Side-chain recognition between a minibinder and the chemotaxis protein CheW

The target was CheW from a Methylobacteriaceae bacterium. CheW proteins couple chemoreceptors to the kinase CheA in bacterial chemotaxis.

Target sequence: MLFLLFRLGDDCYALDCARVVEILPLLAIKKMLQAPPGIAGMLNYHGSLVPIVDLSEVALGRPAEARLSTRIVLARHGEEGREPTLFGMIAENATETLRCEPADFEFREGASNAHPGPLLAGPHGPVQRMDISGLLPASVNAFLSGQPAVR

Starting minibinder sequence: NIFDEKEIEGFRVAQVVILSNGRIRIVLENKDSYFLFFDAPKDVSLDEFRKAVRDRYKEIIALANQ

The site lay mainly on β-strands of the target, taking in Leu2, Val21 to Pro25, Arg71, and Glu96 to Arg99, with adjoining loop and helix residues. In the starting design, binder Phe35 and Phe37 projected from the third strand toward target Ile23 and its neighbours, while binder Ala14 and Ser33 made backbone hydrogen bonds to target Arg99 and Arg71, respectively. On the binder's helix, Arg56 formed a salt bridge with target Glu22, and Leu63 and Ala64 rested against target Pro25. All structures and binding effects described here were computed, not measured.

1. With Phe37Met in place, predicted binding was far weaker than for the starting design. The binder's phenyl ring had covered a hydrophobic patch formed by target Cys17, Val20, Val21 and Ile23, whereas the mutant could not be placed reliably on the target. Methionine is also nonpolar, but its flexible chain was probably a poor substitute for a flat, rigid ring. The starting design remained the running best.

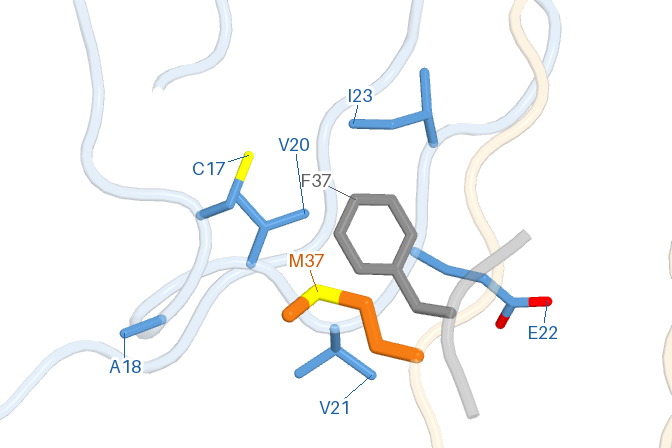
Phe37Met beside target Cys17, Ala18 and Val20 to Ile23, with the old side chain in gray, the new one in orange and target residues in blue. Here and below, any dashes link polar atoms that lie close in one sampled model; the text goes by what most predictions agree on, which may be fewer bonds.

2. For Phe37Trp, the prediction was much worse binding. The packing on target Cys17, Val20, Val21 and Ile23 gave way to an uncertain arrangement of the two chains. Aromatic character alone was apparently insufficient, perhaps because the larger indole did not fit the space occupied by phenylalanine. The replacement was dropped.

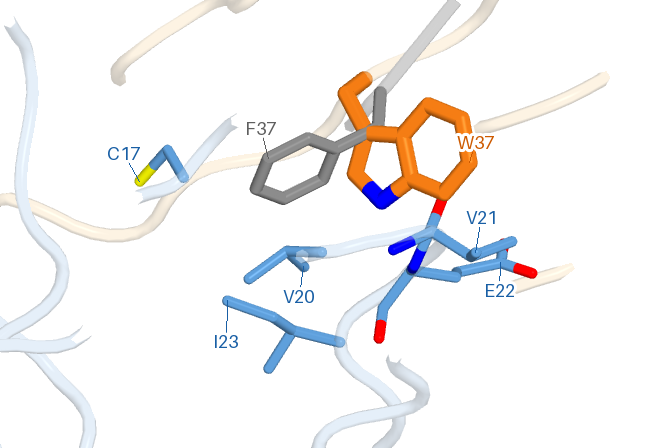
Phe37Trp laid onto the earlier design's pose, with target Cys17 and Val20 to Ile23.

3. Modelled engagement of the target by the Phe37Tyr and Leu63Tyr double mutant waned sharply. Binder Phe37 had occupied the hydrophobic patch and Leu63 had lain against target Pro25 and Leu27, but no dependable complex emerged with the tyrosines. Burying a hydroxyl at position 37 could have been costly, as could extra bulk at position 63. The effects could not be separated, and neither replacement was kept.

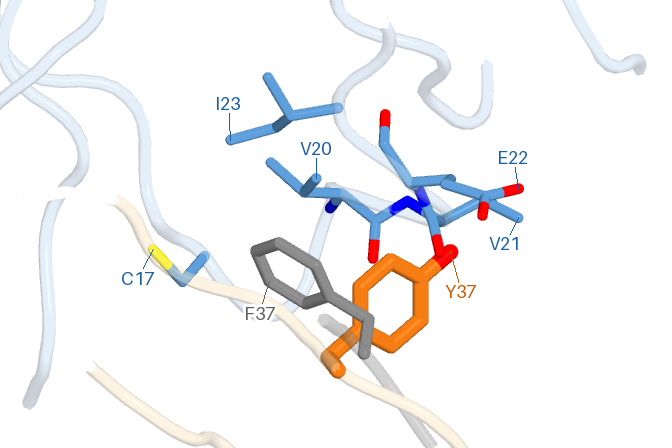
Phe37Tyr superimposed on the earlier design's pose, with target Cys17 and Val20 to Ile23.

4. Binding after Glu59Thr was predicted to be stronger. The glutamate, on the binder's helix, had only grazed target His46, and the threonine made no persistent contact with the target, so direct contacts did not explain the gain. Removal of a negative charge or a subtle adjustment of the helix may have contributed. This mutant became the running best.

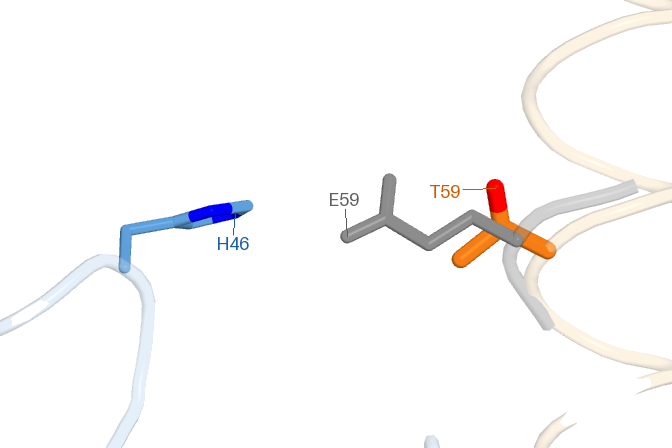
Glu59Thr shown with target His46.

5. With Tyr34Asp in place, computed binding was far weaker than for the running best. Tyr34, on the binder's third strand, had leaned against target Arg71, and the mutant had no well-defined binding mode. Although aspartate might seem a natural partner for arginine, it is short, offers no broad packing face and is poorly suited to β-strands. Any of these could have accounted for the loss, and Tyr34 was retained.

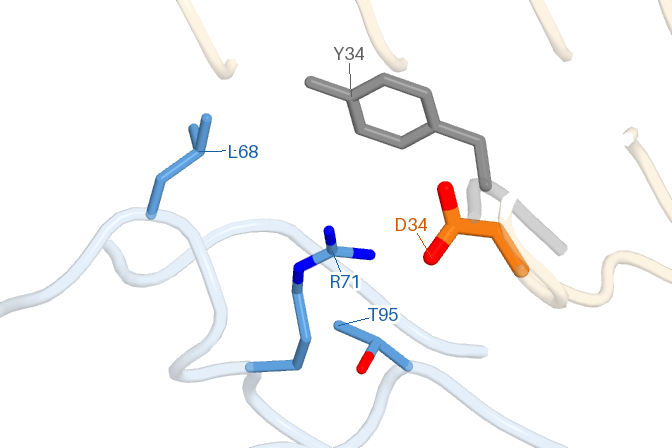
Tyr34Asp laid onto the earlier design's pose, with target Leu68, Arg71 and Thr95.

6. For Phe35Ile together with Phe37Val, the expected result was much worse binding. Binder Phe35 had touched target Leu4, Ile23 and Thr95 to Thr97, next to the patch covered by Phe37. With both rings gone, the binder's position became uncertain. Branched aliphatic residues suit strands, but valine may have been too short to span that patch. This mutant alone could not apportion the loss, and the pair was discarded.

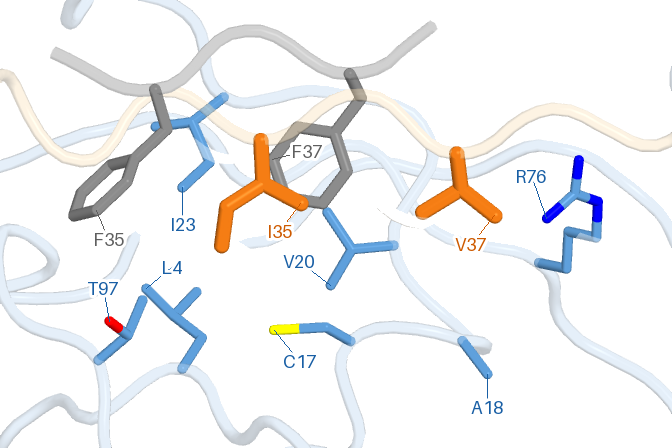
Phe35Ile and Phe37Val among target Leu4, Cys17, Ala18, Val20, Ile23, Arg76 and Thr97.

7. Predicted engagement of the target by the Ala64Glu mutant intensified. Near the end of the binder's helix, alanine had reached only target Pro25; glutamate kept that contact and extended to Leu68. The salt bridge from binder Arg56 to target Glu22, seen at the start but absent from the running best, also returned. A charged residue can pack through its methylene groups, so added reach plausibly helped. Glu64 was carried forward with Thr59.

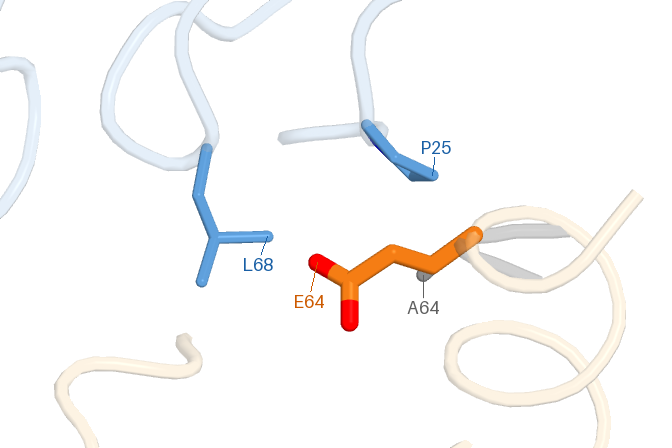
Ala64Glu beside target Pro25 and Leu68.

8. Binding after Arg25Lys was computed to be about the same. In the running best, this arginine on the binder's second strand lay against target Ala18 and hydrogen-bonded to its backbone. Lysine bonded to the backbone of target Cys17, Ala18 and Val20, but also sat near the positively charged target Arg76. Repulsion and lost packing may have offset the added hydrogen bonds. Arg25 stayed.

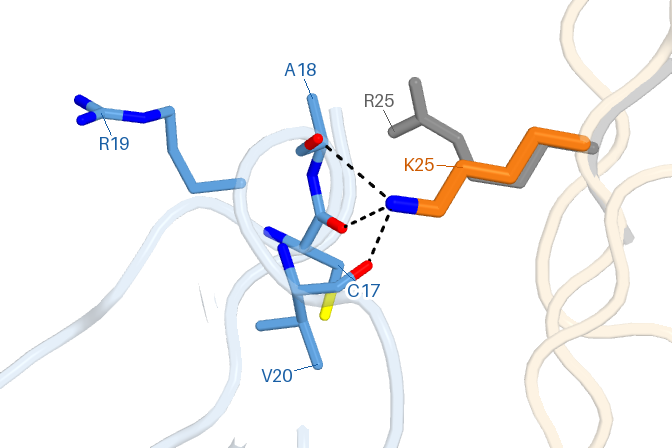
Arg25Lys beside target Cys17, Ala18, Arg19 and Val20.

9. With Ala14Phe in place, modelled binding was far weaker than for the running best. Ala14, on the binder's first strand, had made a backbone hydrogen bond to target Arg99, and no trustworthy complex was obtained for the mutant. Such a bond needs no particular side chain, but it does need the chains to approach closely, which a bulky, rigid ring may have prevented. The replacement was rejected.

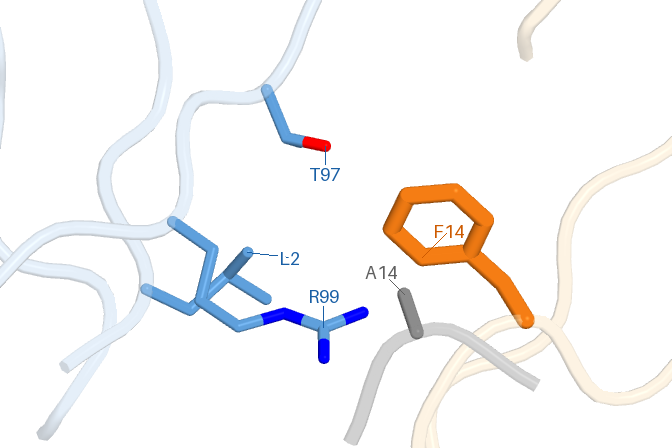
Ala14Phe beside target Leu2, Thr97 and Arg99.

10. For Phe37Leu combined with Leu63Tyr, the prediction was much poorer binding. The original residues had contacted the patch around target Val20 and the Pro25 and Leu27 surface, respectively, while the mutant found no reliable orientation. Leucine preserved hydrophobicity at position 37 without the ring's flat shape, a plausible cause, although the tyrosine could also have interfered. Neither was adopted.

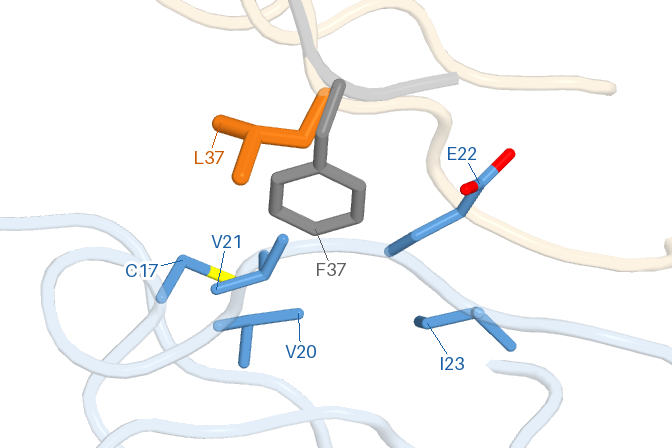
Phe37Leu superimposed on the earlier design's pose, with target Cys17 and Val20 to Ile23.

11. Computed engagement of the target by the Leu63Lys mutant fell steeply. Leucine on the binder's helix had contacted both target Pro25 and Leu27, whereas lysine touched only Leu27. The loss might have reflected reduced packing or the cost of bringing a positive charge against a nonpolar surface. Leu63 was retained.

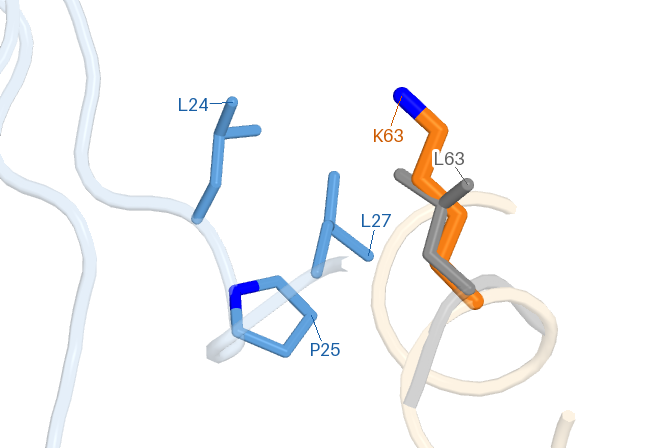
Leu63Lys beside target Leu24, Pro25 and Leu27.

12. Binding after Leu63Gln was predicted to be essentially unchanged. Like lysine, glutamine kept the contact with target Leu27 and gave up the one with Pro25. Losing the proline contact was therefore unlikely to explain the lysine result by itself, and the positive charge became the more probable cause. The neutral amide offered no advantage over leucine, and the running best stood.

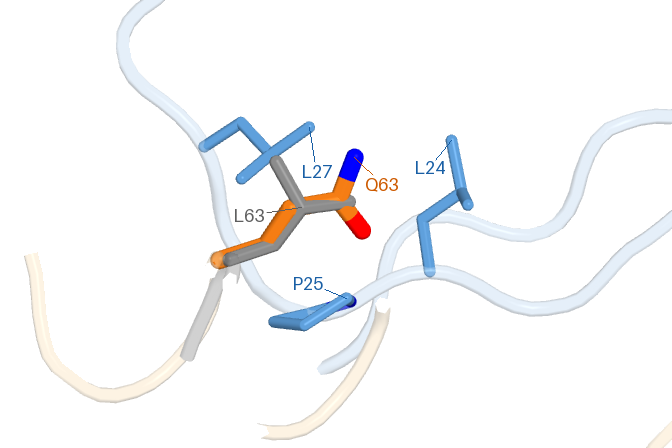
Leu63Gln beside target Leu24, Pro25 and Leu27.

13. With Glu64Asp in place, predicted binding was weaker than for the running best. Aspartate still touched target Pro25 but no longer reached Leu68, and binder Ile60 lost its own contact with Pro25. Because the charge was conserved while the side chain shortened by a methylene group, the comparison suggested that length mattered at this position. Glu64 was kept.

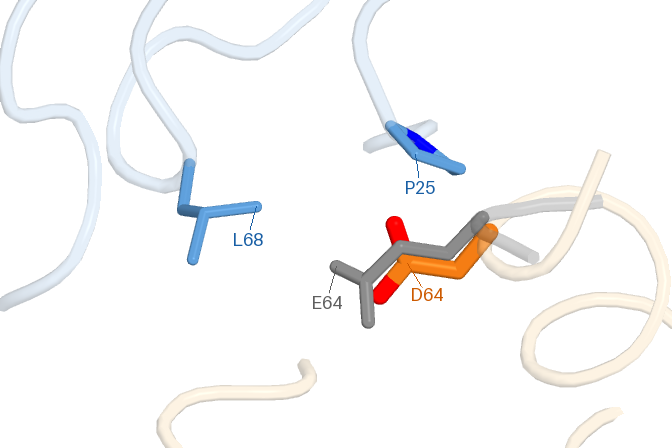
Glu64Asp beside target Pro25 and Leu68.

14. For Gln15Lys together with Ser33Tyr, the computed outcome was much worse binding. Binder Gln15 had rested on target Leu2. Binder Ser33, besides its backbone bond to target Arg71, had nestled against Thr95 and hydrogen-bonded to that residue's backbone. The mutant's placement was too uncertain to assign contacts. Tyrosine may have crowded a spot suited to serine, or lysine may have been unfavorable beside Leu2. Both replacements were dropped.

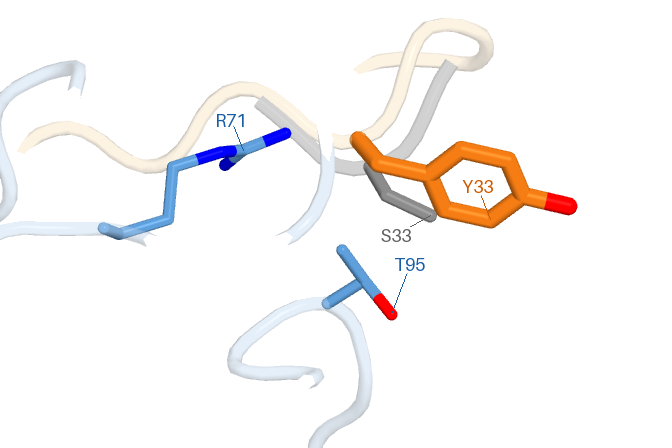
Ser33Tyr beside target Arg71 and Thr95.

15. Modelled engagement of the target by the Phe37Met mutant, now made with Thr59 and Glu64 present, waned greatly. Once more, removing the ring from target Cys17, Val20, Val21 and Ile23 left no credible bound arrangement. The gains on the binder's helix apparently could not compensate for a poor fit at this patch, and Phe37 remained.

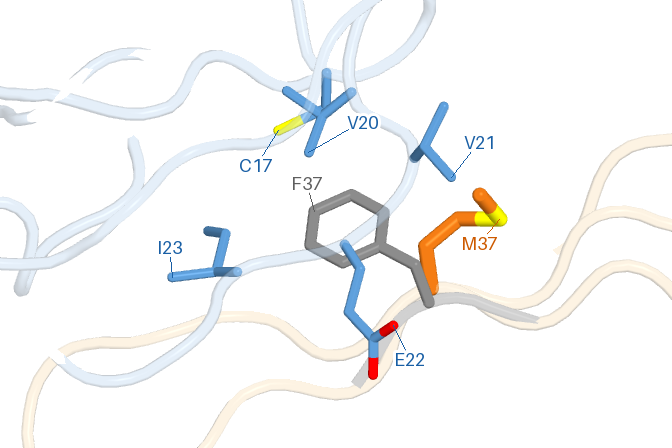
Phe37Met laid onto the earlier design's pose, with target Cys17 and Val20 to Ile23.

16. Binding after Phe35Trp was expected to be far weaker. Binder Phe35 had fitted against target Ile23 and the stretch from Thr95 to Thr97, but the tryptophan mutant could not be positioned with any certainty. The space between those target segments was probably too confined for an indole. The running best was unchanged.

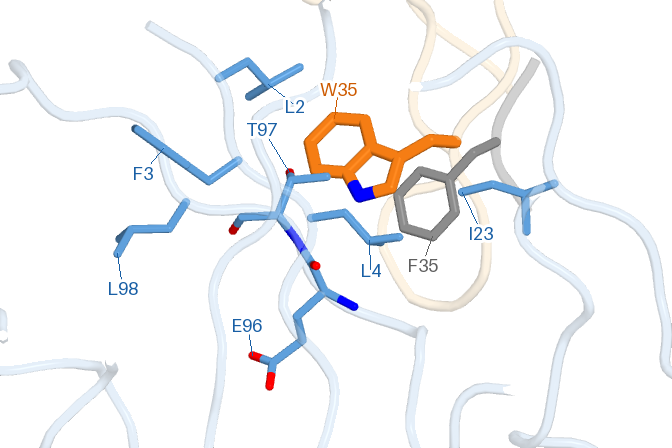
Phe35Trp superimposed on the earlier design's pose, with target Leu2 to Leu4, Ile23 and Glu96 to Leu98.

17. With Ala14Gln and Phe35Ile in place, predicted binding was stronger than for the running best. Binder Gln14 preserved the backbone bond to target Arg99 while adding packing against Leu2 and a hydrogen bond to Thr97. Binder Ile35 touched the same target residues as phenylalanine had: Ile23, Thr95, Glu96 and Thr97. Elsewhere, binder Glu29 gained a hydrogen bond to the backbone of target Thr97, and binder Ser33 lost its bond to the backbone of Thr95. A flexible amide at 14, a more compact residue at 35, or both could have produced the gain. The tolerance of isoleucine here also pointed to Phe37Val as the likelier liability in mutant 6. Both replacements were kept.

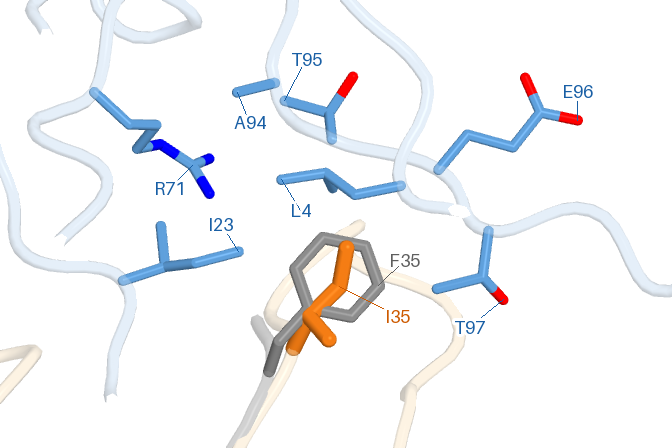
Phe35Ile among target Leu4, Ile23, Arg71 and Ala94 to Thr97.

The best design overall was mutant 17, which carried Ala14Gln, Phe35Ile, Glu59Thr and Ala64Glu. It was predicted to bind far better than the starting design, and its interface was modelled with confidence.

Final sequence: NIFDEKEIEGFRVQQVVILSNGRIRIVLENKDSYILFFDAPKDVSLDEFRKAVRDRYKTIIALENQ

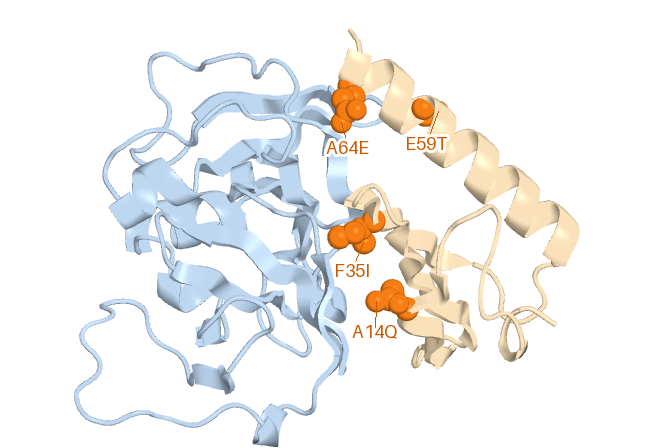
The final complex, with the target in pale blue, the binder in pale orange and side chains that differ from the start as orange spheres.

Above all, the predictions favored phenylalanine at binder position 37, over the target's hydrophobic patch of Cys17, Val20, Val21 and Ile23. Methionine and tryptophan each fared very poorly there, as did tyrosine, valine and leucine, though these last three appeared only in double mutants. Position 35, between target Ile23 and Thr95 to Thr97, accepted a medium-sized hydrophobic residue, either phenylalanine or, alongside Gln14, isoleucine.

Around this core, the favored design kept backbone hydrogen bonds from binder positions 14 and 33 to target Arg99 and Arg71. It had a flexible, polar glutamine at 14 that joined binder Glu29 in bonding to target Thr97, a small serine at 33 and a tyrosine at 34. Arginine and lysine served about equally at 25. On the helix, the predictions preferred a side chain at 64 long enough to reach target Leu68, a neutral leucine or glutamine at 63, and, for unclear reasons, threonine over glutamate at 59, with Arg56 paired to target Glu22. They argued against replacing Phe37, adding aromatic bulk at 14 or 35, placing aspartate at 34 or 64, and introducing lysine at 63.